Side-chain preferences of a nanobody directed against THAP4

A glutamate, lodged among aromatic and aliphatic side chains on the strands of the peroxynitrite isomerase THAP4, marks the site considered here. The binder is a 122-residue nanobody, and each chain is numbered sequentially rather than by an antibody scheme. All structures and binding effects come from computation, not from measurement.

Target sequence: MEPLQMSPVVEPLSWMLGTWLSDPPGAGTFPTLQPFQYLEEAHISHVGQPMLNFSFNSFHPDTRKPMHRECGFIRLKPDSNKVAFVSAQNTGIVEVEEGEVNGQELCIASHSISRISFAKGPHVEQITRKFRLNSEGKLEQTVSMATTTQPMSQHLHVTYRKVTP

Starting nanobody: EVQLQASGGGLVQAGGSLRLSCAASGSIFDDYEMAWYRQSPGKERELVAKSFLGVSNYADSVKGRFTISNDAAKNTVDLQMNSLKPEDTAVYYCNALDMSGGRYRTPEDQVWGQGTQVTVSS

The predicted pose of the binder on its target:
């Protein structure tokens, strides 16, 4: 059987494809919050449509209890570097981020954020993300956020190693 | 809504022992990481010990001397402090961090107890 061919539309994002494991653990910070760590597995794949599928699954570093779950799609406007990132989170947040891919770097910022009616406050108002494939072949994700009570600041950073197929 | 009450602080001679207790107003152990922090004058608040789902971690400065433990029947998290040193003098705070959400964390995911003073005389 032939493998599914990747759509040419998303070729500029092909460097993101794979199964990725945090190494070392991801780091979290936020004003007046003690720093924390997390383990994360990222799965980024395609089925030949002009988009990538993703899931991010985090775990407590000591107990391995599942924590954050997030999945969705990454779309690229044909013949362009414009990217949309569509995500649903287990926290009840649904969001669209938009931005650009340049080389092996994707920078996106929230276009719209919605949440379930019983989500905890304070509410996340803005999210930005940067994905980058570094010179060692590791994927990096940096997330910044603003809430109703705090201005934008870097919140999360993780480096992943690729699982060898 | 979780509320925390810390107790057990006091004055003790170097080499002595104290046991701090943190009582919680509801069942916390499956979804909360429980911790003890301390703050000396002029310094940042620092983690002393934490516990989640039976796994405990300690600051290097207290390993072998301090033990964090949970008592599900009393719904408390205790800190047994042995071989106390003058450097352990601080206000001690208990903390509960809600682990049931995603990795987006804000200060509102945690609950602090009132501080209890520990003073270790030389």

That glutamate, target Glu40, initially forms a salt bridge with Arg103 of the binder's CDR3 loop. Binder Tyr104 lies against target Gln89, Ile127, Val143, Met145 and Leu156, while CDR1 and CDR2 meet the target between His60 and Lys65. Each mutant carries one substitution and is compared with the best design so far, called the reference.

R105V replaces a CDR3 arginine that rests on target Phe36 and makes a backbone hydrogen bond to His155. Taken on its own, it is predicted to disfavor binding. Valine touches target Leu33 and Phe36, but the hydrogen bond disappears, as does a salt bridge from binder Asp109 to target Lys120. These losses may outweigh the added packing.

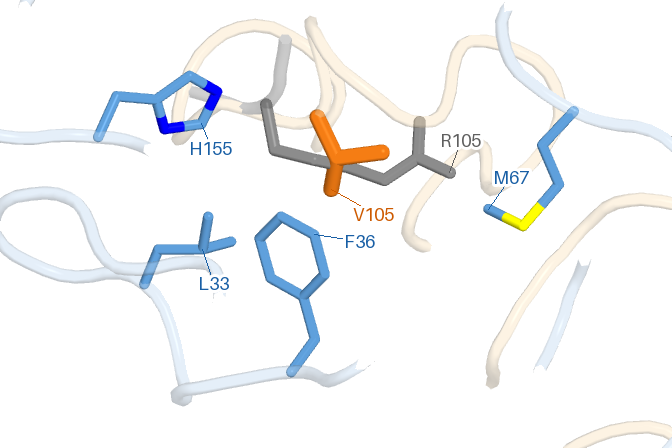
R105V beside target Leu33, Phe36 and His155, with the old side chain gray, the new one orange and target residues blue. Dashes in these pictures mark polar contacts in a single prediction; the discussion ignores those that don't recur across predictions.

R105P removes the same arginine from target Phe36 and His155. This mutant shows better predicted binding and becomes the reference. Proline touches target Leu33 and Phe36, and binder Gly102 gains a backbone hydrogen bond to target Asn90, although CDR1 loses its bonds to target Lys65. Since valine reaches the same partners, proline's advantage probably lies in restraining the loop.

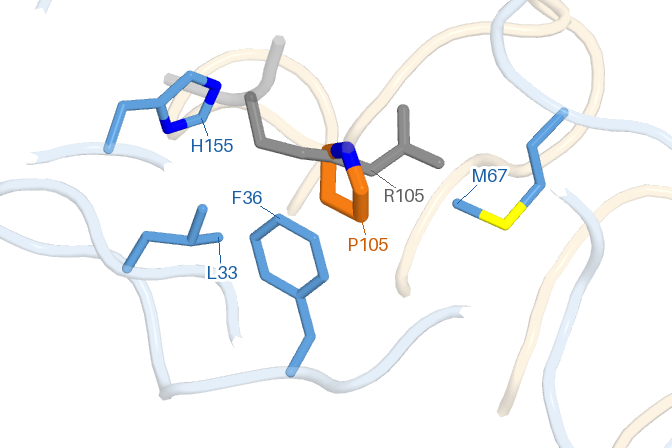
R105P with target Leu33, Phe36, Met67 and His155.

Y104D alters the neighboring CDR3 tyrosine, which in this reference sits among target Phe36, Tyr38, Ser58, Met67, His68 and Leu156 and hydrogen-bonds to Glu40. Its computed effect on binding is strongly unfavorable. The mutant cannot be placed reliably, so its contacts are unknown. Aspartate would plausibly leave the pocket underfilled while bringing a negative charge toward target Glu40.

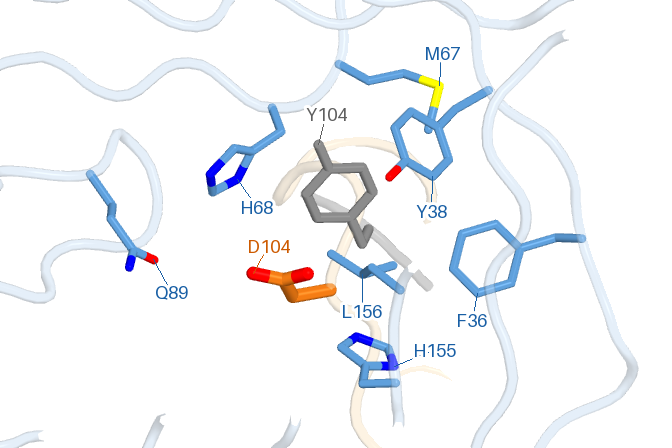
Y104D with target Phe36, Tyr38, His68 and Leu156.

Y104S exchanges the ring in that pocket for a small, uncharged side chain that retains a hydroxyl. The substitution lowers predicted affinity sharply. Again no dependable arrangement emerges, which suggests that charge alone does not explain the aspartate result and that a hydroxyl on a short side chain is insufficient.

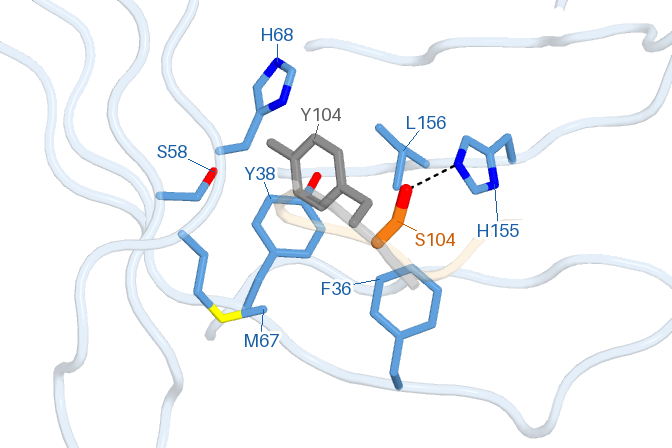
Y104S with target Phe36, Tyr38, Ser58 and His68.

Y104A trims the same tyrosine, with its packing and its bond to target Glu40, to a methyl group. In the model, it appears to impair binding severely, and the binder's placement is uncertain. Charged, polar and nonpolar replacements thus fare alike, pointing to the missing ring as their common defect.

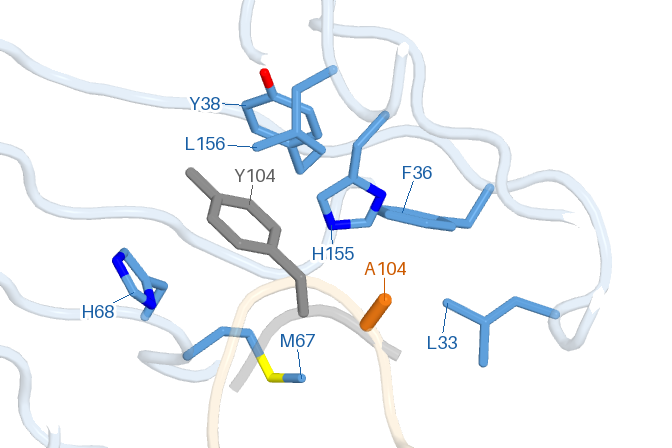
Y104A with target Phe36, Tyr38, Met67 and Leu156.

L53F enlarges a CDR2 leucine lying against target Thr63 and Lys65. Once it is introduced, the modelled interaction weakens. Phenylalanine touches the same residues, so the contacts offer no clear explanation, though a rigid ring may fit this polar loop less comfortably.

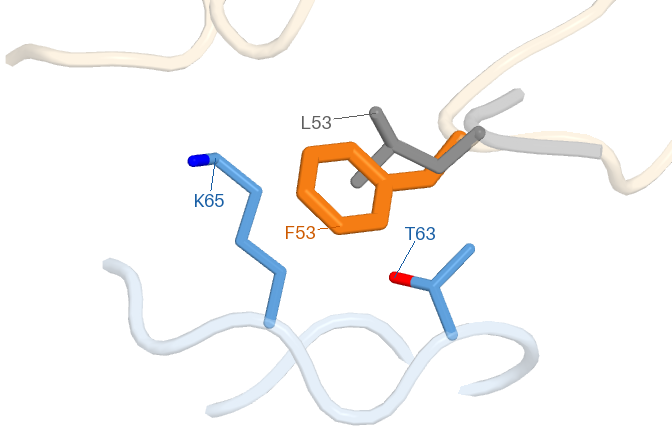
L53F with target Thr63 and Lys65.

G101R adds a long, charged side chain at a CDR3 glycine that has no persistent contact with the target. By itself, it is predicted to favor binding, and it joins R105P in the reference. The arginine lies near target Lys120, where like charges would ordinarily repel, so the contacts do not account for the gain.

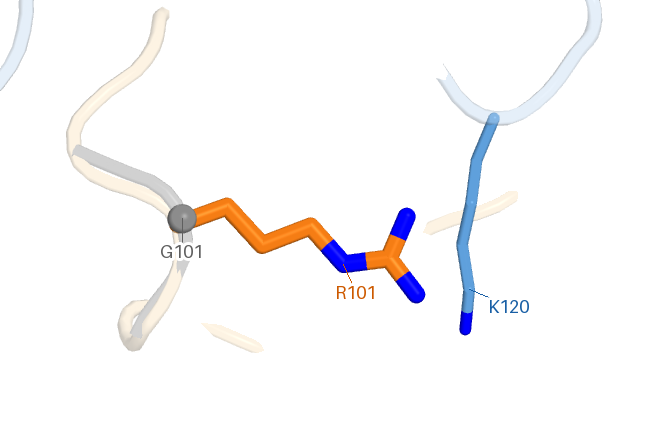
G101R with target Lys120.

Y104F removes only the hydroxyl through which the binder's tyrosine bonds to target Glu40. The mutant shows essentially unchanged predicted binding, and tyrosine is retained. Phenylalanine keeps the packing against target Phe36, Tyr38, Ser58, His68 and Leu156 and also touches Met67. The ring therefore seems to matter more than the hydrogen bond.

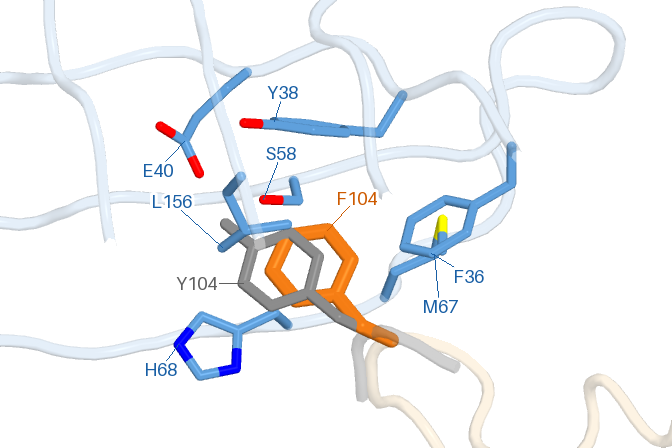
Y104F with target Phe36, Tyr38, Glu40 and Met67.

P105R restores the original arginine in place of the proline resting on target Leu33 and Phe36. The computed verdict on binding is strongly unfavorable. The backbone hydrogen bond to target His155 returns, and binder Asp98 and Arg101 gain bonds to target Lys120. However, binder Gly102, Arg103 and Tyr104 lose contact with target Asn90, Thr91 and Phe36, respectively, which is consistent with proline organizing its neighbors.

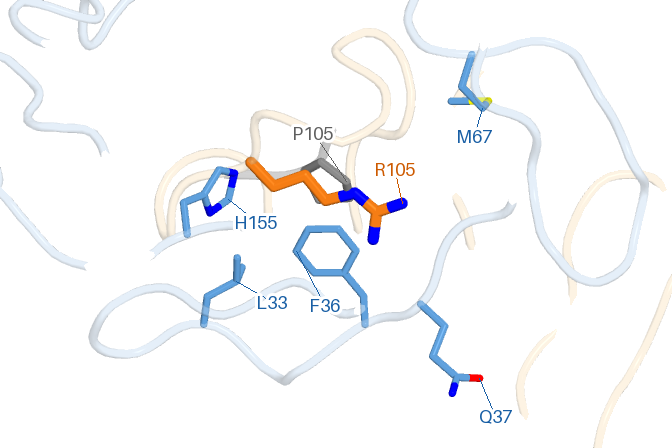
P105R with target Leu33, Phe36 and His155.

R103G removes the side chain of the CDR3 arginine that began paired with target Glu40 but now only leans on Thr91. The substitution raises predicted affinity and is carried forward. The backbone of Gly103 hydrogen-bonds to that of target Met67, and binder Glu108 reaches target Gly121, while the bond to target Asn90 is lost. Glycine's small size and conformational freedom may let the two main chains approach.

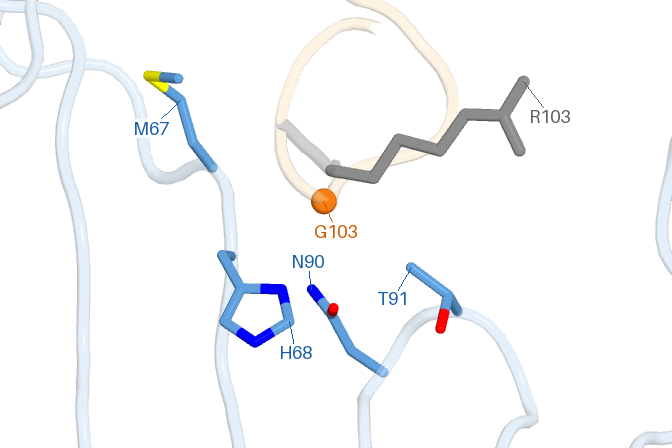
R103G with target Met67, His68, Asn90 and Thr91.

F52D puts an acid in place of a CDR2 ring that covers target His60, Thr63 and Lys65. With this substitution, the predicted interaction weakens. Aspartate forms a salt bridge with target Lys65 but no longer touches His60, and binder Val55 and Trp112 lose contact with target Thr63 and Gln34, respectively. The ion pair apparently fails to repay the lost packing.

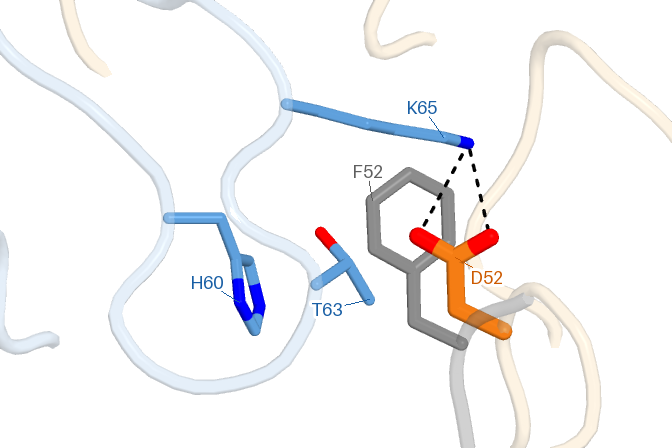
F52D with target His60, Thr63 and Lys65.

V55K places a positive charge at a CDR2 valine touching target Asp62 and Thr63. Taken alone, it appears binding-neutral in the model and is not kept. Lysine maintains both contacts but forms no salt bridge with target Asp62, perhaps because its flexible tip remains in solvent.

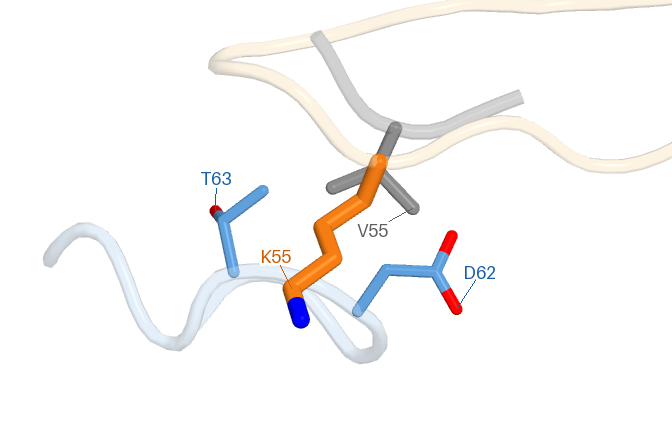
V55K with target Asp62 and Thr63.

G103F installs a bulky ring at the CDR3 glycine whose backbone pairs with target Met67. This mutant shows much poorer predicted binding. Phenylalanine contacts target Phe36 and Met67 and makes a backbone hydrogen bond to His155, but the main-chain pairing is gone, and binder Pro105 loses its own contact with target Met67. The added bulk probably displaces the loop.

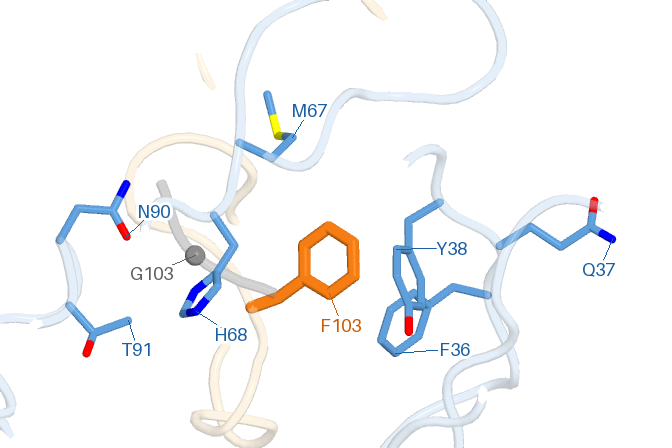
G103F with target Phe36, Met67 and His68.

Y104F is examined again with Gly103 present, where the tyrosine touches target Phe36, Tyr38, His68 and Leu156 and bonds to Glu40. Its computed effect on binding is about neutral, and the reference stands. Phenylalanine gives up the hydrogen bond but adds contacts with target Ser58 and Met67, which may compensate.

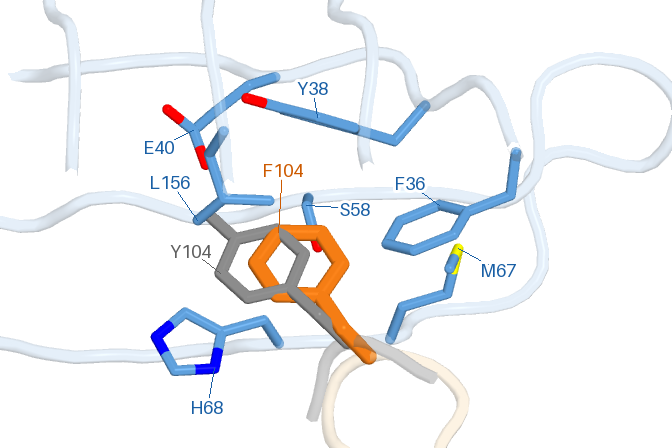
Y104F with target Glu40, Ser58, Met67 and His68.

Y104W offers a larger ring system to the pocket where the tyrosine meets target Glu40. It leaves predicted affinity about the same and is not adopted. Tryptophan keeps the tyrosine's packing partners, adds target Ser58, Met67 and His155, and hydrogen-bonds to His68 instead of Glu40. The pocket seems to accept several aromatic shapes without rewarding extra size.

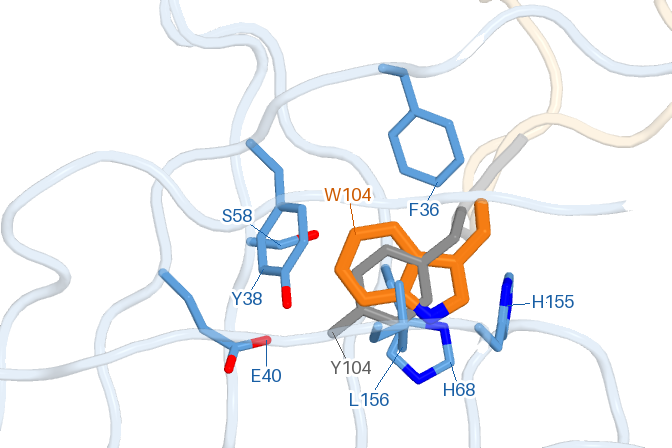
Y104W with target Glu40, Ser58, His68 and His155.

The best design overall combines R105P, G101R and R103G. It is predicted to bind far better than the starting nanobody, and its interface is modelled with confidence.

Final sequence: EVQLQASGGGLVQAGGSLRLSCAASGSIFDDYEMAWYRQSPGKERELVAKSFLGVSNYADSVKGRFTISNDAAKNTVDLQMNSLKPEDTAVYYCNALDMSRGGYPTPEDQVWGQGTQVTVSS

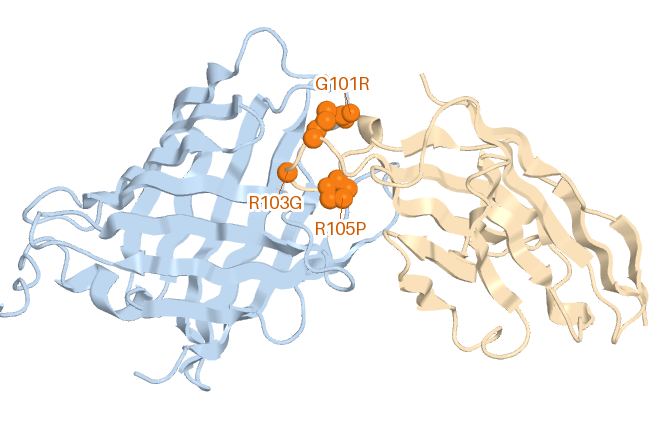
The final complex, with the target pale blue, the binder pale orange and the substitutions G101R, R103G and R105P as orange spheres.

The predictions favor an interface carried by CDR3, with an aromatic side chain at binder position 104 set among target Phe36, Tyr38, His68 and Leu156. Tyrosine, phenylalanine and tryptophan serve about equally, so a bond to target Glu40 appears optional. Around this anchor, the preferred binder residues are glycine at 103, pairing with the backbone of target Met67, and proline at 105, against target Phe36. Arginine is favored over glycine at 101, for reasons that remain unclear. In CDR2, the models support keeping Phe52 and Leu53 against target Thr63 and Lys65, while position 55 accepts valine or lysine.

The predictions argue against small side chains at binder position 104, bulk at 103, arginine or valine at 105, aspartate at 52 and phenylalanine at 53. On this target, an added salt bridge or hydrogen bond is not expected to help if it disturbs the existing packing or the fit of the loop around the aromatic anchor.